# Reading a nanobody interface on a DNA polymerase beta domain protein

Our starting design is a 114-residue nanobody set against a DNA polymerase beta domain protein region from Thermoprotei. All structures and binding outcomes here come from computation, not measurement.

Target sequence: MVDSRLKLLREWKKVVQVFASIVKMLYPESEVYLFGGAAEKRLTVLSDIDVMVVLRERVTPEKRVEVIARIWETLEKAGIPPYYPLEIHVVDPKTLEEYKRRGAKLIKLA

Starting design: QVQLVESGGGLVQAGGSLRLSCAASGSISSVLAMGWYRQAPGKQRELVAAIVLGVIIIYADSVKGRFTLSRDNAKNTVYLQMNSLKPEDTAVYYCNVATENTYWGQGTQVTVSS

Predicted starting complex, target first:
């Protein structure tokens, strides 16, 4: 398990590219960002990789659950294990602007 | 800028086949996904089939086993072979190319009569 996690984290940039591509396929009008420790180059073996999906509509708790579930289902079909340390944040444009206003480092993936 | 040219739609009887093609040109060096979506009147546009990063093919459950997506790398073209067509497959089919931006084709009508 530890050896597997180290291998998964070493390939995290490739996984993030797969993630962004899948999200753009499922939600073509979305934007996808990397943020948090990965964007700030401070990942450790205990880190999750923070990714943000920005939808063009209001994101209710029910919508967020639905979107995350659909994304993970598709990631699994693409060969990404369900225990991969991705933390998926599904937000609306207002929330994105709040992150930007607070100075979060955001790297646009798609 | 990416330009998309779609072809192959039409009218066909249930159980028949059609083959759609979508040729992409322009700034295509960073394609994340390319594929087909469809929209029936009064319904939301839905994914039909797409190729992700040139290698991973995803199908909607409703078309799996009946539709086959393929790619001609030399021509930057994707094809959708649609077999065993049903009236519920009737829709406008759109090609999509995703880079950092989103590009849509003009759409081609597929009509499946019973």
């Amino acid at each position: 398990m530890v050896d597997s996690r180290l291998k998964l984290l070493r390939e995290w940039k490739k996984v993030v590219q797969v993630f962004a591509s899948i999200v753009k396929m499922l939600y073509p009008e979305s934007e996808v960002y990397l943020f948090g420790g990965a964007a700030e180059k401070r990942l450790t073996v205990l880190s999750d990789i923070d990714v943000m999906v920005v939808l063009r509509e209001r994101v209710t708790p029910e919508k967020r659950v639905e979107v995350i579930a659909r994304i993970w289902e598709t990631l699994e079909k693409a060969g990404i294990p369900p225990y991969y340390p991705l933390e998926i944040h599904v937000v609306d444009p207002k929330t994105l602007e709040e992150y930007k206003r607070r100075g979060a480092k955001l790297i646009k993936l798609a | 800028q990416v330009q998309l040219v779609e072809s192959g739609g039409g009218l066909v009887q249930a159980g028949g086949s059609l083959r759609l093609s979508c040729a992409a040109s322009g700034s295509i060096s960073s394609v994340l996904a390319m594929g087909w979506y469809r929209q029936a009147p009064g319904k939301q546009r839905e994914l039909v089939a797409a190729i992700v990063l040139g290698v991973i093919i995803i199908y909607a459950d409703s078309v799996k086993g009946r539709f086959t997506l393929s790619r001609d790398n030399a021509k930057n073209t994707v094809y959708l072979q649609m077999n065993s067509l049903k009236p519920e497959d009737t829709a406008v089919y759109y090609c999509n190319v995703a880079t950092e931006n989103t590009y849509w084709g003009q759409g081609t009508q597929v009509t499946v009569s019973s």

Numbering runs sequentially along each chain, without an antibody scheme. Replacements are always in the binder, and the parent sequence is the best design so far.

The binder's L47, A50, V52 and I58 gather around M25 on a target helix. Its L32 and L53 meet target S21, while I56 and D61 reach A78 and K77 on a second target helix. Binder Y37 hydrogen-bonds to the backbone of target M25, and T102 and W104 engage target K24, P28 and E29.

## Variant 1

Problem: May I ask whether N to W at position 96, with A to D at 98, reduces the binder's hold?

Solution: Yes, the predicted hold drops sharply. N96 grazes target P28 and A98 rests on target K24, but the variant has no reliable placement. Added bulk or charge may fit poorly here.

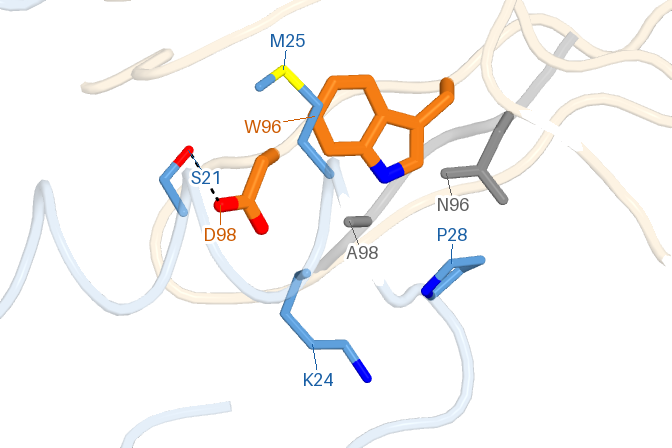
N to W at 96 and A to D at 98 near target K24 and P28, with old side chains gray, new ones orange and target residues blue. Each close-up shows one of several predicted models, with close polar atoms joined by dashes; the discussion ignores those that don't recur across predictions.

## Variant 2

Problem: Would you estimate that I to W at position 58, with T to S at 99, improves, impairs or maintains binding?

Solution: It likely maintains it. W58 keeps target M25 and T74 and adds K77 and A78, but binder I56 loses A78, perhaps offsetting the gain. Position 99 stays peripheral.

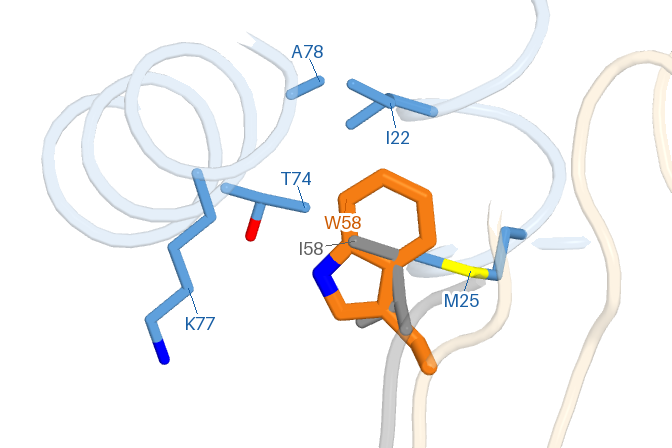
I to W at 58 with target M25, T74, K77 and A78.

## Variant 3

Problem: Consider A to N at position 50 and I to Y at 58. Worth it?

Solution: Probably not; predicted binding falls steeply. Both original residues touch target M25, and no dependable pose remains. A polar amide may suit that greasy methionine poorly, though neither replacement is tested alone.

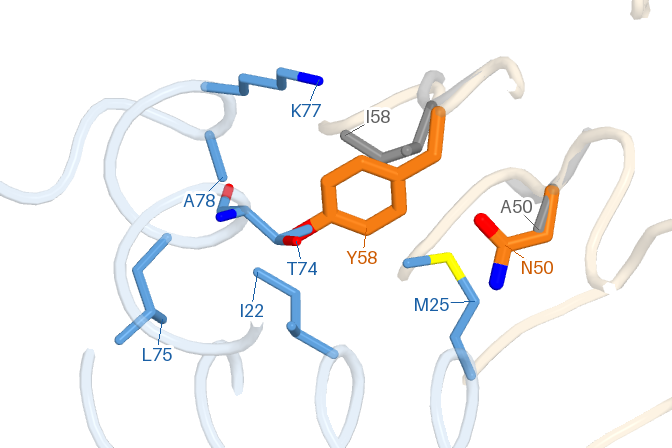
A to N at 50 and I to Y at 58, overlaid on the parent's pose near target M25 and T74.

## Variant 4

Problem: Does L to H at position 53, with I to K at 56, weaken the interaction?

Solution: Yes, it is predicted to weaken. L53 lies against target Q17, V18 and S21, and I56 against target A78. The variant's position is uncertain, possibly because polar groups replace nonpolar packing.

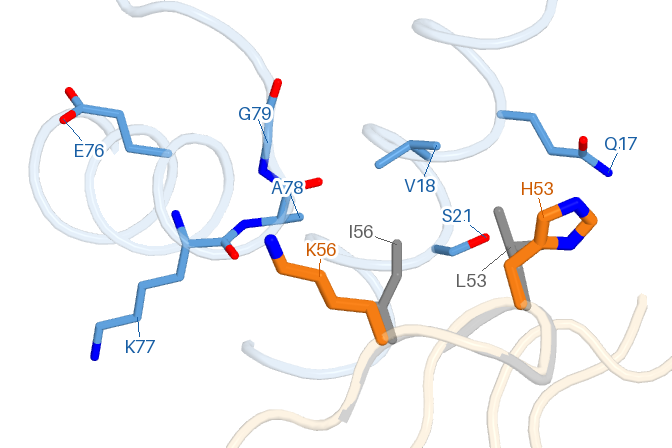
L to H at 53 and I to K at 56, overlaid on the parent's pose near target V18 and A78.

## Variant 5

Problem: If I may ask, does I to V at position 58, with E to D at 100, reduce the hold?

Solution: No, the predicted hold is about the same. The shorter valine loses target T74 but keeps M25, suggesting T74 is dispensable. D100, like E100, only brushes the target.

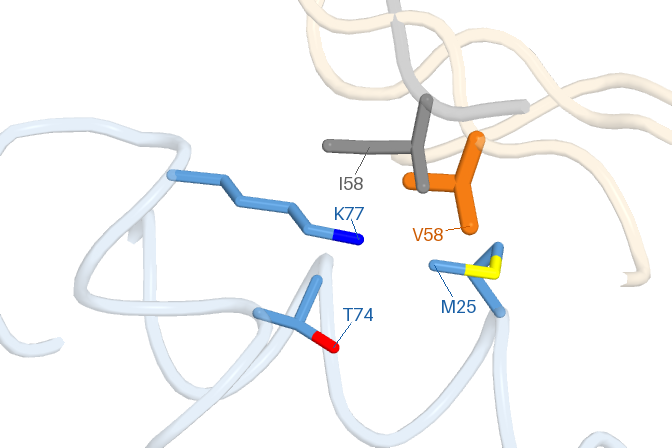
I to V at 58 with target M25 and T74.

## Variant 6

Problem: What is your estimate for L to F at position 32, V to H at 52 and I to M at 58?

Solution: They likely impair binding severely. The original residues together cover target S21, M25 and T74; the variant finds no convincing pose. Two new rings near target S21 may crowd the helix.

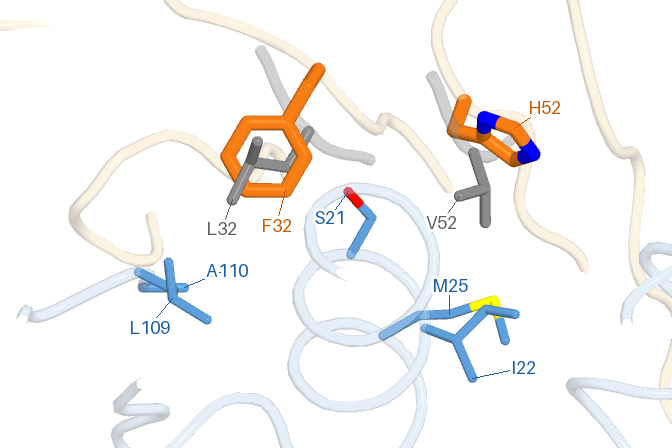
L to F at 32 and V to H at 52, overlaid on the parent's pose near target S21 and M25.

## Variant 7

Problem: Are L to I at position 53 and N to D at 96 worth making?

Solution: Probably not; a large loss of binding is predicted. L53 covers target Q17, V18 and S21, N96 skims target P28, and the variant cannot be placed reliably. Position 96 has now figured in two steep falls, though never alone.

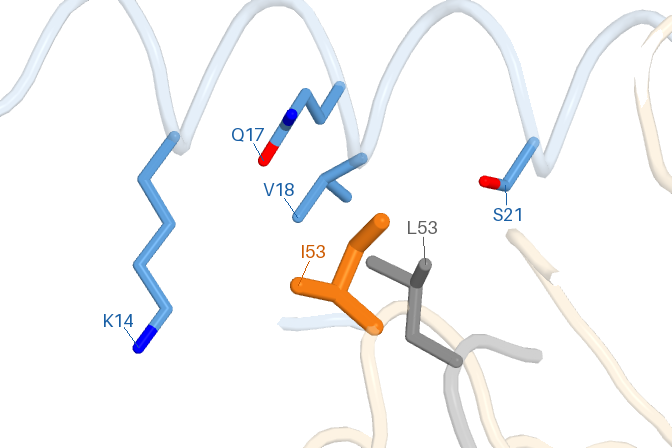
L to I at 53 with target Q17, V18 and S21.

## Variant 8

Problem: Does V to I at position 52, with I to V at 56, weaken the interaction?

Solution: Yes, the modelled interaction weakens greatly. V52 sits on target S21 and M25, and I56 on target A78. Both replacements stay hydrophobic, yet no trustworthy pose emerges; the contacts do not explain why.

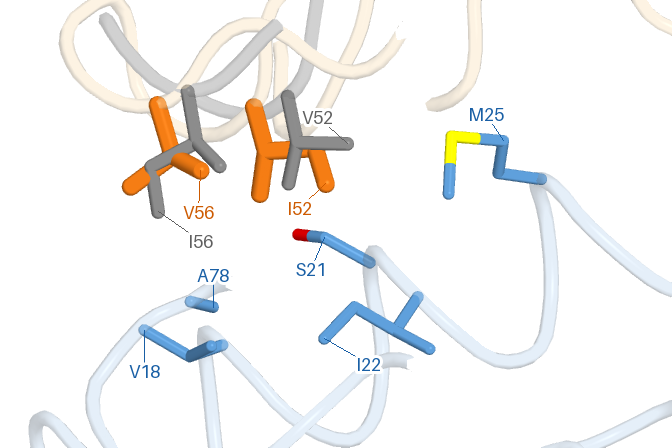
V to I at 52 and I to V at 56 with target S21, M25 and A78.

## Variant 9

Problem: May I ask whether L to V at position 53 reduces the hold?

Solution: No, the predicted hold becomes firmer. V53 gives up lasting contact with target Q17, V18 and S21, but binder V52 gains target I22 and binder V55 gains target V18. The shorter side chain may let the loop settle differently. This becomes the parent sequence.

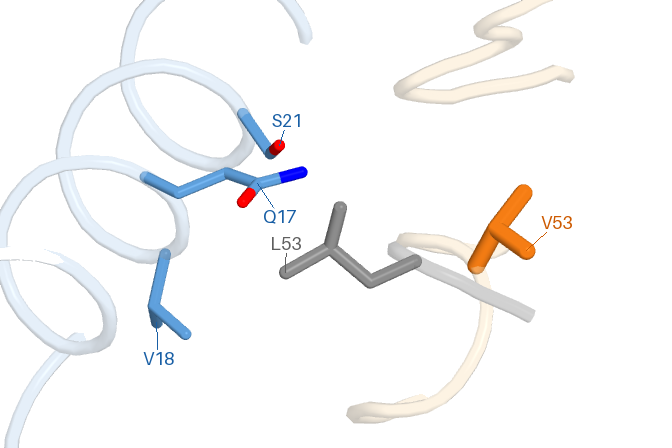
L to V at 53 with target Q17, V18 and S21.

## Variant 10

Problem: Would you expect I to M at position 56, T to Y at 99 and T to E at 102 to improve, impair or maintain binding?

Solution: They likely impair it greatly. In the parent, I56 meets target K77, T99 is marginal, and T102 hydrogen-bonds to target K24 and the P28 backbone. The variant has no clear pose; disturbing those bonds is one possible cause.

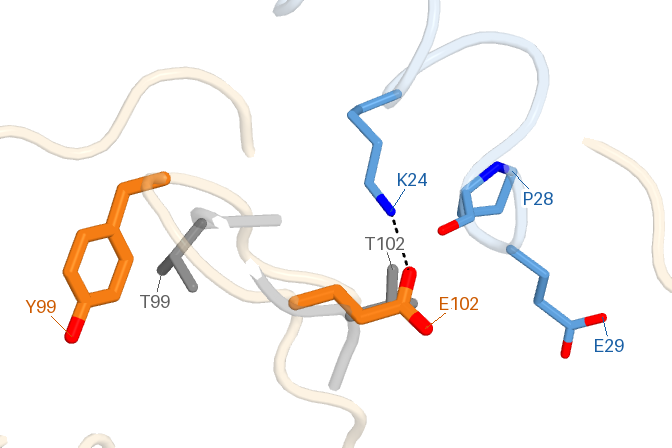
T to E at 102 and T to Y at 99 near target K24, P28 and E29.

## Variant 11

Problem: Think about V to L at position 52 and E to M at 100. Worth it?

Solution: Not for binding; little change is expected. L52 keeps target S21, I22 and M25, and M100 settles against target K108 and L109. Binder L32 and V53 gain backbone hydrogen bonds to target S21, while V55 loses target V18. New contacts need not add up to a gain.

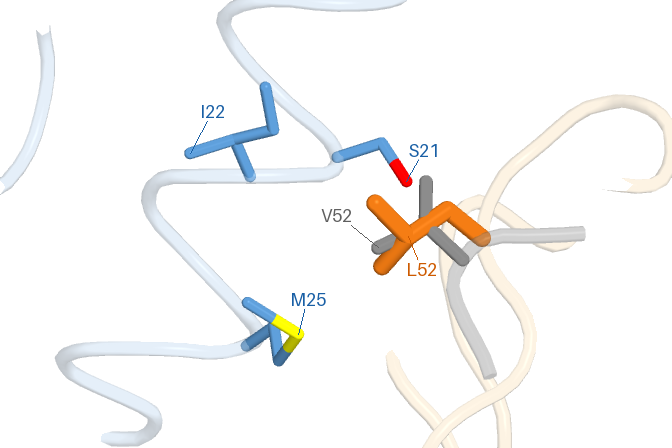
V to L at 52 with target S21, I22 and M25.

## Variant 12

Problem: Does A to I at position 33, with V to M at 55, weaken the interaction?

Solution: Yes, a marked weakening is predicted. A33 lightly meets target S21 and M25, and V55 rests on target V18 and A78. With both enlarged, no credible pose appears, perhaps for lack of room.

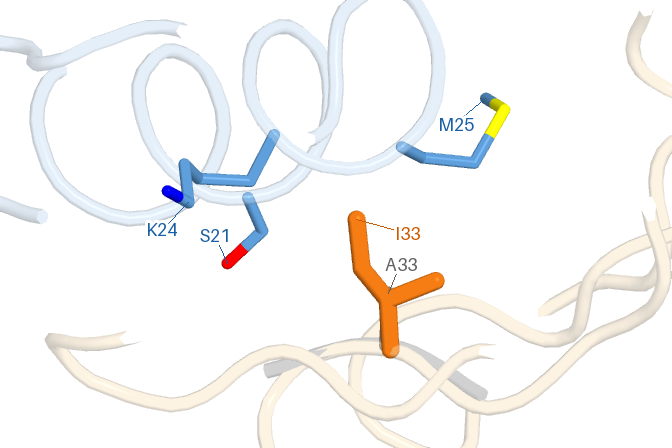
A to I at 33, overlaid on the parent's pose near target S21, K24 and M25.

## Variant 13

Problem: If you don't mind the question, does N to T at position 96 reduce the hold?

Solution: Yes, the predicted hold is greatly reduced. The residue merely trades a faint touch on target P28 for one on M25. Elsewhere, despite two new contacts, binder I58 loses target M25, V55 loses target V18, and T102 loses its hydrogen bond to target K24. Asparagine may support the interface indirectly, which would fit both earlier variants at 96.

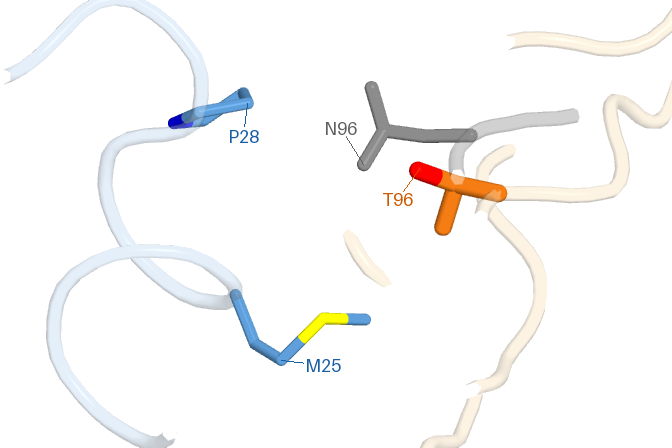
N to T at 96 with target M25 and P28.

## Variant 14

Problem: What is your estimate for A to T at position 33 with I to F at 58?

Solution: They likely improve binding. F58 keeps target M25 and T74, plausibly offering them a broader nonpolar face, while T33 skirts target S21, K24 and M25. Binder L32 gains a backbone hydrogen bond to target S21, though V52 and V55 lose target I22 and V18. Neither replacement can take sole credit, and both enter the parent sequence.

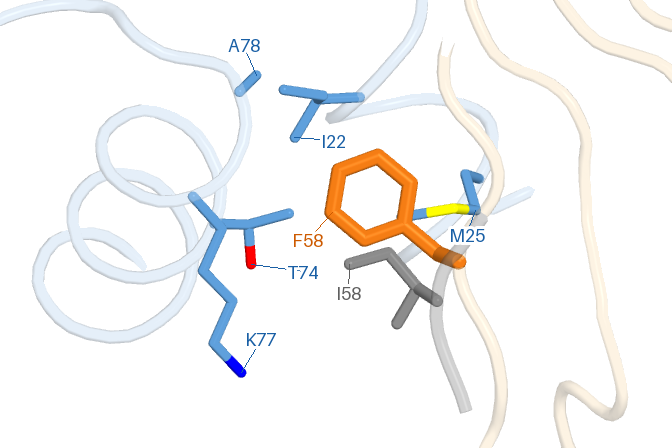
I to F at 58 with target M25, T74 and K77.

## Variant 15

Problem: Is T to Q at position 102 worth making?

Solution: Probably not; binding is predicted to fall. Q102 still bonds to the backbone of target P28 and lies against P28 and E29, but the hydrogen bond to target K24 disappears. Threonine's short reach seems better suited to making both bonds.

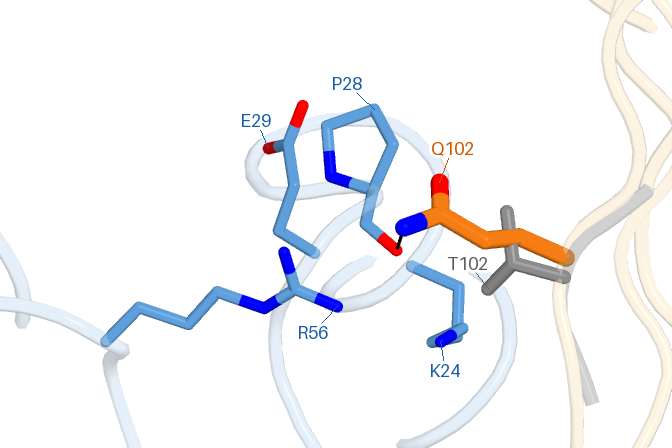
T to Q at 102 with target K24, P28 and E29.

## Variant 16

Problem: Does E to R at position 100 weaken the interaction?

Solution: No, the modelled interaction is essentially unaffected. E100 grazes target K108, L109 and A110, whereas R100 makes a backbone hydrogen bond with target K108. Even reversing the charge seems to matter little at this edge.

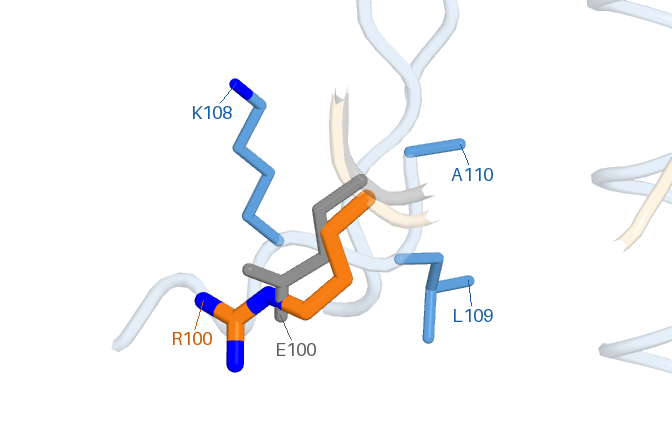
E to R at 100 with target K108, L109 and A110.

## Variant 17

Problem: May I ask whether F to T at position 58, E to F at 100 and T to F at 102 reduce the hold?

Solution: Yes, the predicted hold falls drastically, and the pose becomes uncertain. The ring covering target M25 and T74 is gone, and phenylalanine at 102 has no hydroxyl to offer target K24. Either may matter more than peripheral position 100.

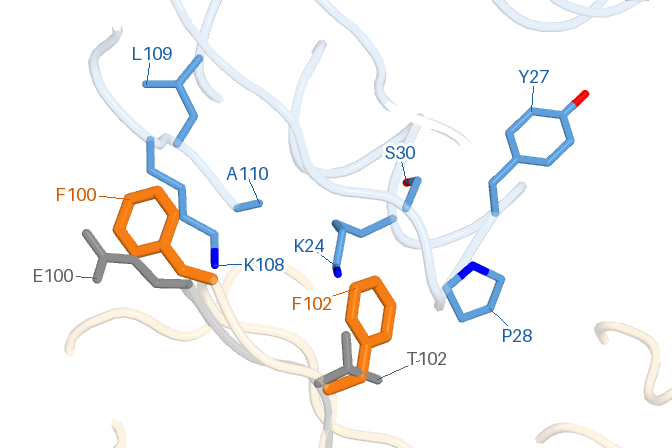
T to F at 102 and E to F at 100, overlaid on the parent's pose near target K24, P28 and K108.

## Variant 18

Problem: Would you estimate that V to L at position 53, V to G at 55 and E to R at 100 improve, impair or maintain binding?

Solution: They likely improve it. The restored L53 keeps target Q17, drops V18 and makes a backbone hydrogen bond with S21, while R100 bonds to the backbone of target K108. Binder T33 now hydrogen-bonds to target S21, V52 regains target I22 and F58 reaches target K77, though L32 loses target A110.

Neither valine nor glycine at 55 makes steady contact here, but glycine may let the loop bend more freely. Since R100 alone changes little, the loop replacements probably contribute. All three enter the parent sequence.

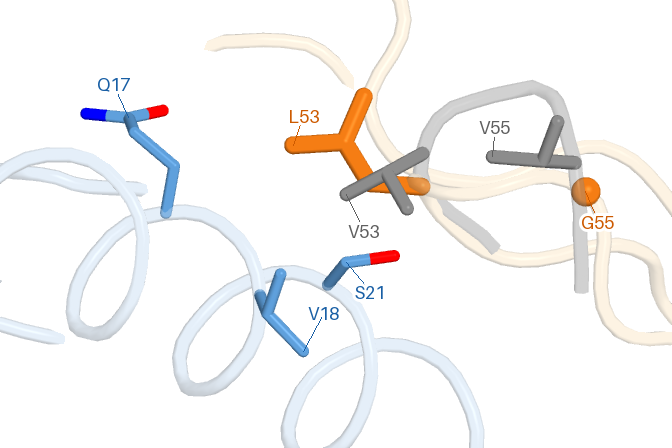
V to L at 53 and V to G at 55 near target Q17, V18 and S21.

## What the target asks of a binder

Variant 18 is the best design, with a confidently modelled interface and far better predicted binding than the start. It differs from the start by T33, G55, F58 and R100.

Final design: QVQLVESGGGLVQAGGSLRLSCAASGSISSVLTMGWYRQAPGKQRELVAAIVLGGIIFYADSVKGRFTLSRDNAKNTVYLQMNSLKPEDTAVYYCNVATRNTYWGQGTQVTVSS

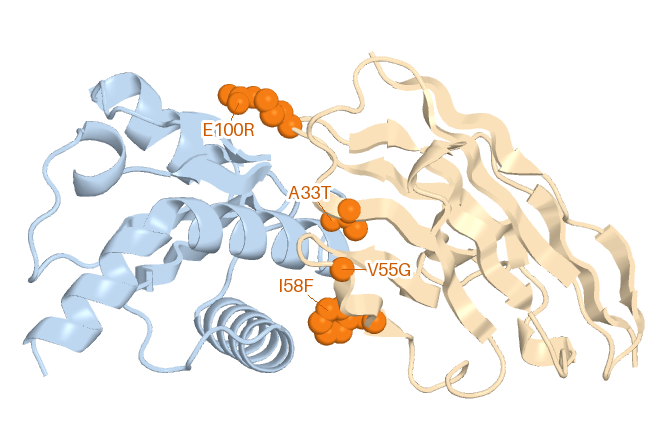
The final complex, with the target pale blue, the binder pale orange and side chains that differ from the start as orange spheres.

The predictions favor a nonpolar cradle for target M25, built from binder L47, A50, V52 and F58, with I56 on target A78. Along the same helix as M25, they favor hydrogen bonds to target S21, from a small hydroxyl side chain at binder position 33 and through backbone contacts at 32 and 53. Binder Y37 and W104 supply rings against target P28 and hydrogen bonds nearby.

They also favor keeping binder T102, which bridges target K24 and the P28 backbone, and N96, despite its faint contact. Position 100 tolerates varied chemistry. The best choice at 53 seems to depend on its neighbors: valine helps in the starting loop, yet leucine returns alongside G55.

The predictions argue against replacing N96 or lengthening T102. More tentatively, since these replacements come in groups, they discourage polar side chains at binder positions 50, 52 and 56 and extra bulk at 32 and 55.